The starting design is a 112-residue nanobody that sits against helices and loops of the mycobacterial immunity factor for TNT, using both its CDRs and its framework. All structures and binding effects described here are computed, not measured. Numbering is sequential along each chain and follows no antibody scheme.

Target sequence: MTERIEVSARLAEWARSGGWGVSKAEDGRAMFWKEGGQLQYLLGRNGDGWFVITHLERSGPEFLVVAAPSMETVERYFFGDFGSSVRWHRRLPDVREPFSREELAPGFSLATRTFDGVENRMALIDSGGAVVAVSGKDVLRGTGRLVRLSVYVSATVDDIVGSFLDPEGKPLFSLR

Starting nanobody: EVQLVESGGGLVQAGGSLRLSCVASGIISGFTFAAWYRQPPGNERDWVATITSVRTYYADSVKGRFTVSRDNAKNTLYLQMNSLEPEDTATYYCWDVPSQIWGQGTLVTVSS

Predicted complex (target, then binder):
């Protein structure tokens, strides 16, 4: 029996305002899609109960994006990740988001962990030593992704959404 | 139909204080996420402060001198400006994020 994943109504609305379709995949995973389904994010759970976001493009393979032990973290990730799409759709100027290790939110660090049998995954670690999330194989994209996530989990959803709708991306971001 | 109207600007000497008000007419979200911006003469608009449902944020140049607040009963956003400097001279605008609406601006002039 496939366990169903439900995203919040607020996240679904946010994704749609950025031009993303919101659907359920045949296997019960939540799905965000563009370009008639040629571009997809899929959200499901693994055998250990972690929430796992993967990406699928056209005829390519499905790749890990982010995995986290809590739904709250993965929803924060999506609120942040769809923000650029929302600005584009609203014809707002691009914002610059943090991406380098020096820009990690206070109290966070990066490390490597084994996740789902794969060694050397980049991981975001909180001040208590807990793993907040792990990222996919790409070291550059993985680092930037987790740096951005550190900001998103340090903020409220209201602050993330409001910042992406602010003319200059304030207070969390700034114009490129 | 929804409008934001700033008031409270004027001429003040350096070291002085002013309180700006932004009153919303019509139905808005109650300034749950709202900002003050300013445009110095001949310059681009700069972010000043933001108030959200849980926090306030300030540009470095105004931290400790300016305070943003709101009064839901009066549907009003405030900017208290203390220890004013000539560099604070600008037209001040309020911005409501949910409605995506600017106010018309109120001019603040700080003389030395």
């Amino acid at each position: 029996m496939t366990e169903r994943i439900e995203v919040s109504a607020r996240l679904a609305e946010w994704a749609r305002s950025g031009g993303w379709g919101v659907s359920k995949a045949e296997d019960g995973r939540a799905m965000f899609w563009k370009e008639g389904g040629q571009l997809q994010y899929l959200l499901g759970r693994n055998g250990d109960g972690w929430f796992v976001i993967t990406h699928l493009e056209r005829s390519g393979p499905e790749f890990l994006v982010v995995a986290a032990p809590s739904m709250e973290t993965v929803e924060r990730y999506f609120f942040g990740d769809f923000g650029s799409s929302v600005r584009w759709h609203r014809r707002l100027p691009d914002v610059r988001e943090p991406f380098s290790r020096e820009e990690l939110a206070p109290g966070f660090s990066l490390a490597t962990r084994t996740f789902d049998g794969v060694e050397n995954r980049m991981a975001l670690i909180d001040s208590g030593g807990a793993v907040v999330a792990v990222s996919g194989k790409d070291v550059l994209r993985g680092t930037g992704r987790l740096v951005r996530l550190s900001v998103y989990v340090s903020a409220t959803v209201d602050d993330i959404v409001g910042s992406f709708l602010d003319p200059e991306g304030k207070p969390l971001f700034s114009l490129r | 139909e929804v409008q934001l109207v700033e008031s409270g600007g004027g001429l003040v000497q350096a070291g002085g204080s002013l309180r700006l008000s932004c009153v919303a007419s019509g139905i808005i979200s109650g300034f749950t996420f709202a900002a003050w911006y300013r445009q110095p003469p001949g310059n681009e608009r700069d972010w000043v402060a933001t108030i959200t449902s849980v926090r306030t944020y300030y540009a470095d140049s105004v931290k400790g001198r300016f305070t943003v607040s709101r009064d839901n009963a009066k549907n009003t956003l405030y900017l208290q400006m203390n220890s004013l400097e000539p560099e604070d001279t600008a037209t001040y605008y309020c911005w409501d994020v949910p409605s995506q609406i600017w106010g018309q601006g109120t001019l603040v002039t700080v003389s030395s």

The binder's CDR2 faces an acidic helix, where S53 hydrogen-bonds to target D158, and T52 and Y57 to target D159. Binder F33, in CDR1, lies over target D158, D159, G162 and P171. From CDR3, V97 rests on target G162 and L165, Q100 hydrogen-bonds to the L165 backbone, and W95 covers target P167. Framework residues Y37, W47 and W102 line the target loop from D166 to P171. Each design mutates the template, meaning the best binder so far.

Once Y57P, W95M and Q100K are made, the predicted interaction is weakened. The binder adopts another pose: P57 and M95 only graze target S127 and P106, and K100 lies against target E103. The ring contacts with the target's prolines and the hydrogen bonds to D159 and L165 are lost together, so no single mutation can be blamed.

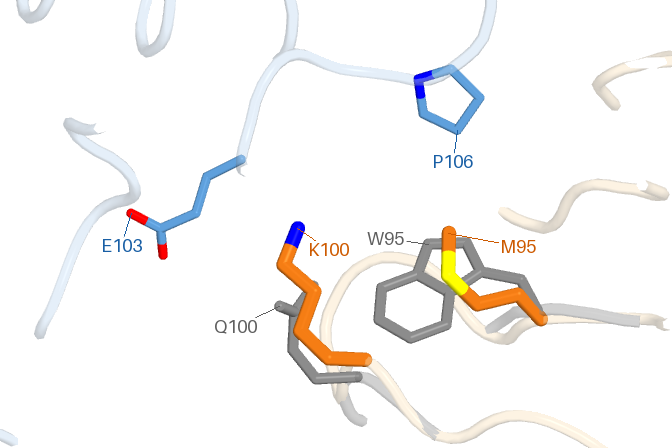
Q100K and W95M near target E103 and P106, with the old binder laid onto the new pose, old side chains in gray, new ones in orange and target residues in blue. Here and below, any dashes link polar atoms that lie close in one sampled model; the discussion ignores those that don't recur across predictions.

With S53R and Y57F, both in CDR2, modelled binding holds steady. R53 turns a hydrogen bond with target D158 into a salt bridge, and binder R55 gains one with target D159. F57 keeps target P171 but loses the tyrosine's hydrogen bond and packing with D159. Gains and losses may cancel, and the template stays.

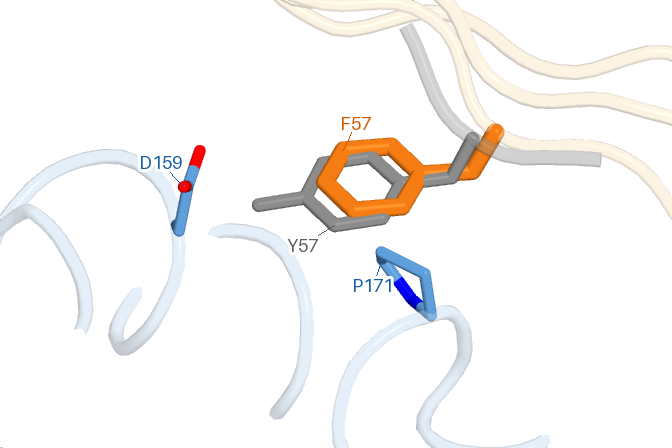
Y57F beside target D159 and P171.

For Y57S with V97M, predicted binding worsens sharply. No reliable pose emerges from which to read contacts. Serine removes the ring that covered target P171, and methionine may be too long for the space over target G162 and L165.

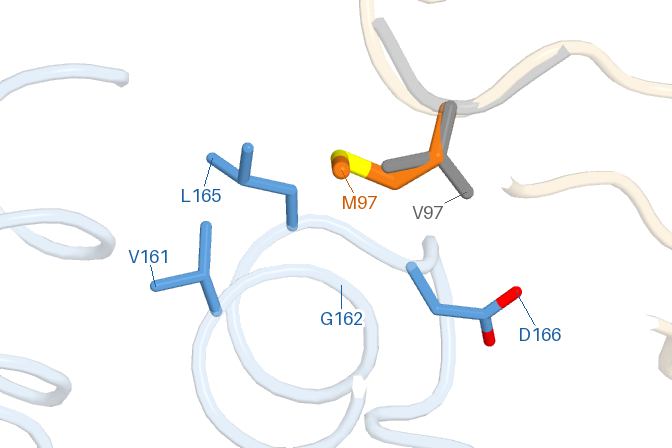
V97M near target G162, L165 and D166, with the variant laid onto the earlier design's pose.

Against the template, T52S with Y57F is predicted to give a better binder. S52 keeps the hydrogen bond to target D159, and F57 packs against D159 and target P171, so the tyrosine hydroxyl appears dispensable. Binder F33 loses contact with target D158, and the contacts offer no clear reason for the gain. Both mutations are carried forward.

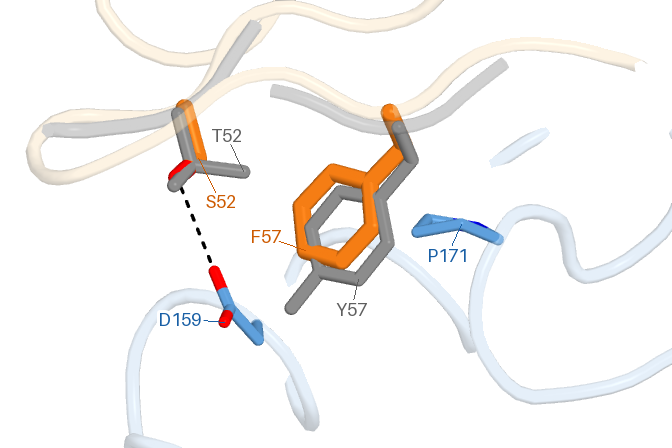
Y57F and T52S beside target D159 and P171.

Expected affinity declines steeply with F57Y and Q100R. Y57 restores its hydrogen bond to target D159, but R100 gives up the bond to the target L165 backbone and brings a positive charge close to target R90. That loss and the repulsion are the likelier causes.

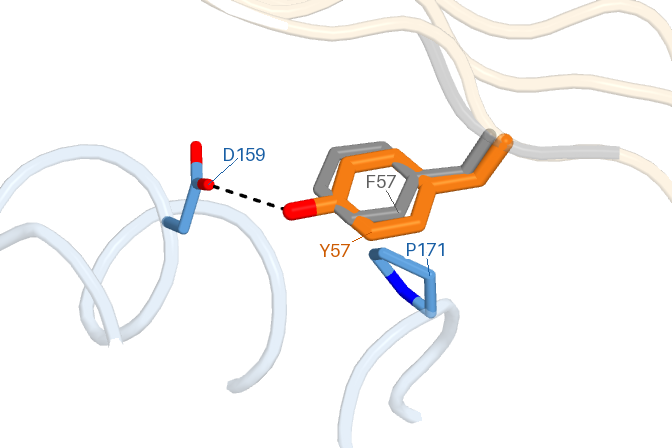
F57Y beside target D159 and P171.

Once S53R, V54A and V97A are made, the computed interaction is strengthened. R53 forms a salt bridge with target D158, while A54 only brushes target T156. A97 withdraws to light contact with target G162 and L165. Binder W95 now also reaches target L165 and D166, and Q100 trades its backbone hydrogen bond for packing on L165. The smaller residue at 97 may let its neighbours settle closer, although the mutations cannot be credited separately. This design becomes the template.

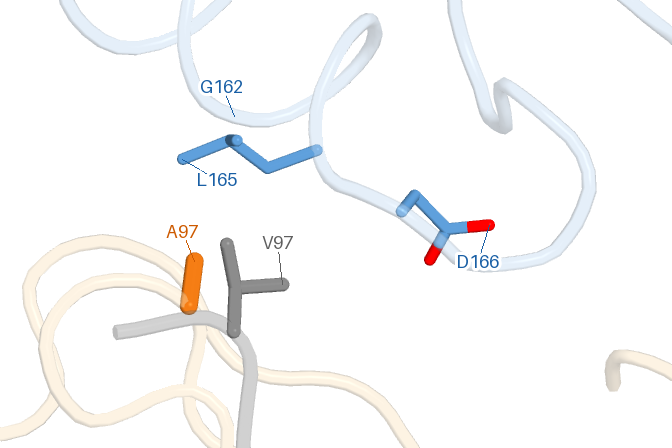
V97A beside target G162, L165 and D166.

With A35M in CDR1 and F57M in CDR2, modelled binding drops heavily. The binder has no dependable placement. A35 lay just within reach of target D166, where methionine may not fit, and M57 lacks the flat ring that rested on target P171.

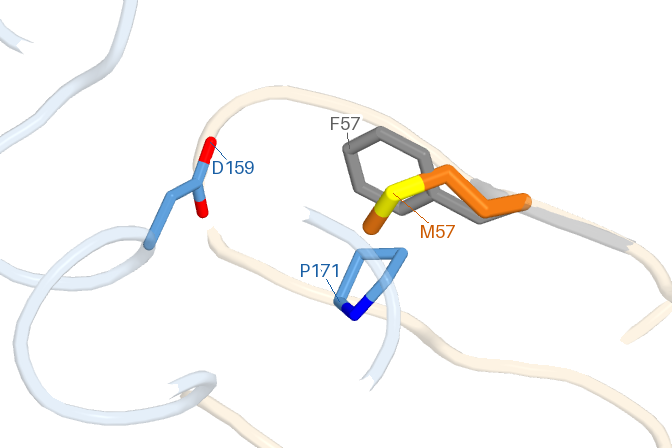
F57M near target D159 and P171, with the variant laid onto the earlier design's pose.

For F33L with Q100N, predicted binding is far worse. The pose is again uncertain. F33 spanned target D159, G162 and P171, and because glycine leaves the helix surface open, a broad ring plausibly covers it better than leucine. The shorter N100 may also fall short of target L165.

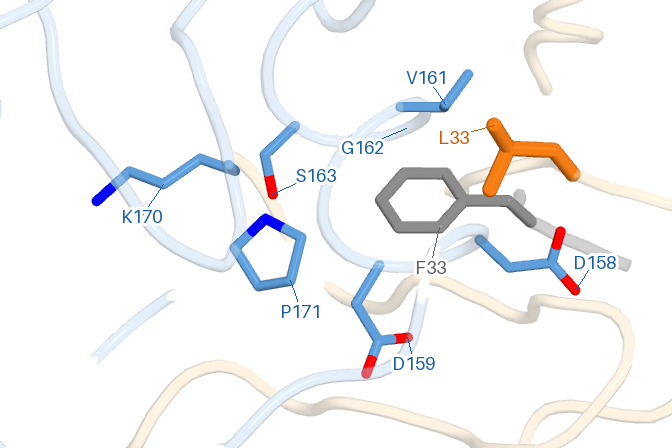
F33L among target D158, D159, G162, S163 and P171.

Against the template, F33L, S52T and A97W are predicted to give a much poorer binder. The nanobody moves, placing L33 on target P106 and T52 loosely by target S154, away from D159. W97 packs against target P98, P106 and V151 and hydrogen-bonds to the E103 backbone. These new contacts do not appear to compensate, and tryptophan may be too bulky for the original site.

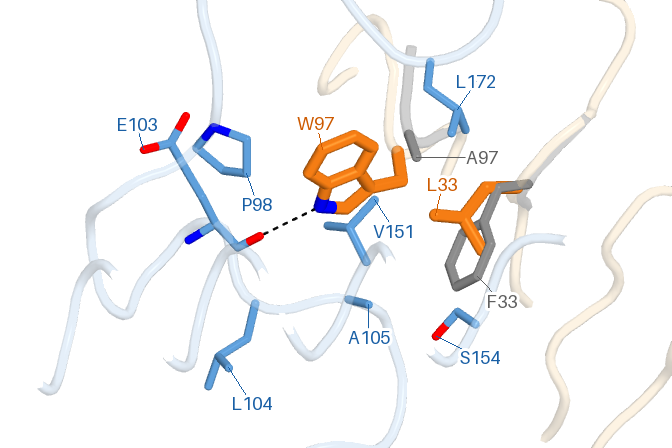
F33L and A97W near target P98, E103, V151 and S154, with the old binder laid onto the new pose.

Expected affinity falls far below the template's with F33L and F57Y. No trustworthy pose is found. Tyrosine at 57 suited the original pose in the starting design, so suspicion falls mainly on the loss of the F33 ring over target G162 and P171.

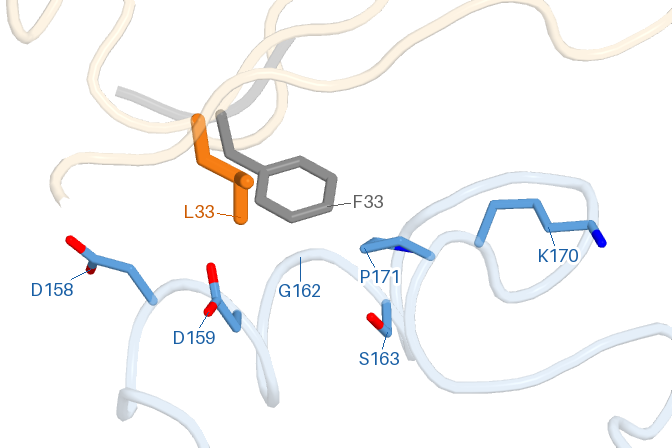
F33L among target D159, G162, K170 and P171.

Once F33M, S52G and F57A are made, the predicted interaction is severely undermined. The binder shifts, with M33 on target F99 and neither G52 nor A57 in lasting contact. The design removes both the rings that met target P171 and a hydroxyl that bound target D159, which probably leaves too little to hold the original site.

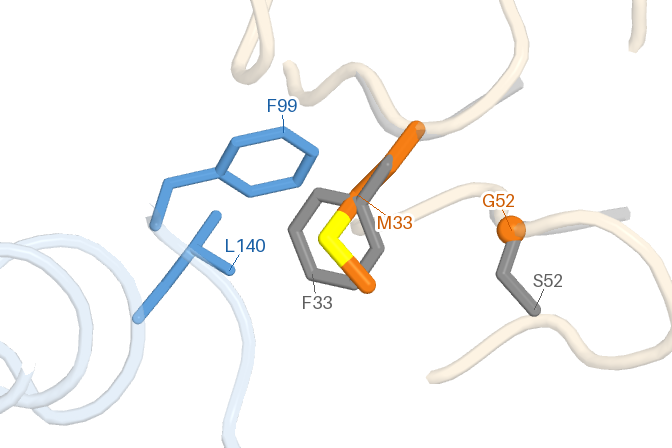
F33M and S52G near target F99 and L140, with the old binder laid onto the new pose.

With I28T in CDR1 and R55H in CDR2, modelled binding rises. Position 28 makes no stable contact before or after. R55 had none in the template either, whereas H55 hydrogen-bonds to target D159, and binder Q100 regains its bond to the target L165 backbone. The compact histidine may present a donor more steadily than a flexible arginine, though I28T could contribute indirectly. Both mutations enter the template.

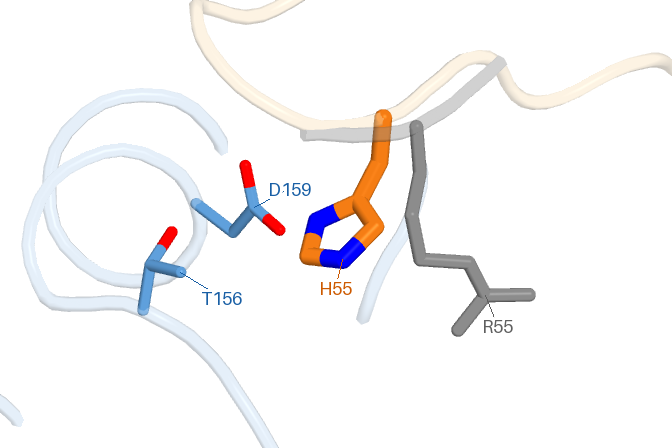
R55H beside target T156 and D159.

For S52R with F57Y, predicted binding worsens greatly. The binder cannot be placed with confidence. Although arginine complements the charge of target D159, it probably cannot fit where serine made a short-range hydrogen bond to that residue.

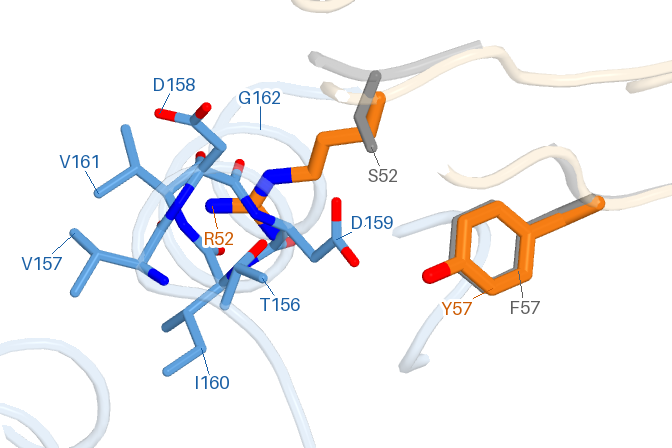
S52R and F57Y near target D158, D159 and G162, with the variant laid onto the earlier design's pose.

Against the template, F57Y with A97S is predicted to leave binding about the same. Y57 keeps its packing and adds a hydrogen bond to target D159, while S97, like alanine, just grazes target L165. Binder F33, Y37 and R53 lose packing on target P171, P167 and D158, respectively. The tolerance of tyrosine here suggests that its partner mutations drove the earlier declines. The template is retained.

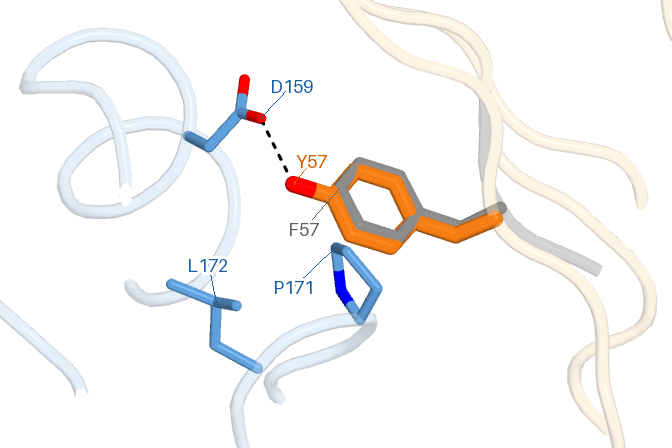
F57Y beside target D159, P171 and L172.

Expected affinity declines sharply with T50D, W95K and A97I. No pose is well supported. D50 puts a charge where threonine touched target P171, close to an already acidic surface. K95 removes the ring spread over target L165, D166 and P167, and I97 adds bulk beside it. Any of these could be responsible.

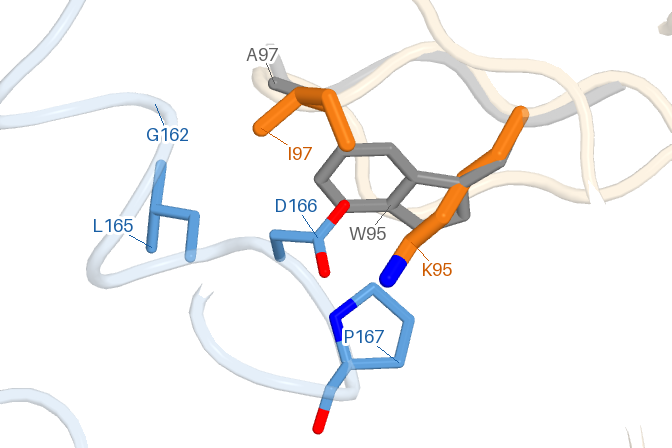
W95K and A97I near target G162, L165, D166 and P167, with the variant laid onto the earlier design's pose.

The best design overall carries I28T, T52S, S53R, V54A, R55H, Y57F and V97A. It is predicted to bind far better than the start, with a confidently modelled interface.

Final nanobody: EVQLVESGGGLVQAGGSLRLSCVASGITSGFTFAAWYRQPPGNERDWVATISRAHTFYADSVKGRFTVSRDNAKNTLYLQMNSLEPEDTATYYCWDAPSQIWGQGTLVTVSS

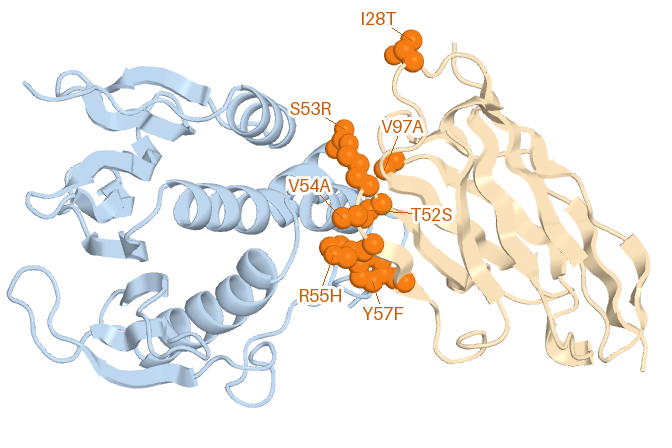
The final complex, with the target in pale blue, the binder in pale orange and side chains that differ from the start as orange spheres.

For this target, the predictions favor aromatic rings over its exposed glycine and prolines: binder F33 across G162 and P171, phenylalanine or tyrosine at 57 on P171, and W95 along L165 to P167. Binder Y37, W47 and W102 also hold that loop but remain untested. The acidic helix suits compact donors, S52 and H55, at target D159 and accepts R53 at target D158, although that arginine lies near the like charge of target R10. Binder position 97 is best kept small, and a neutral Q100 suits target L165. Since every design combines mutations, the warnings are inferences: avoid removing the rings at binder positions 33, 57 and 95, adding bulk at 35, 52 or 97, placing an acid at 50, or putting a positive charge at 100 near target R90.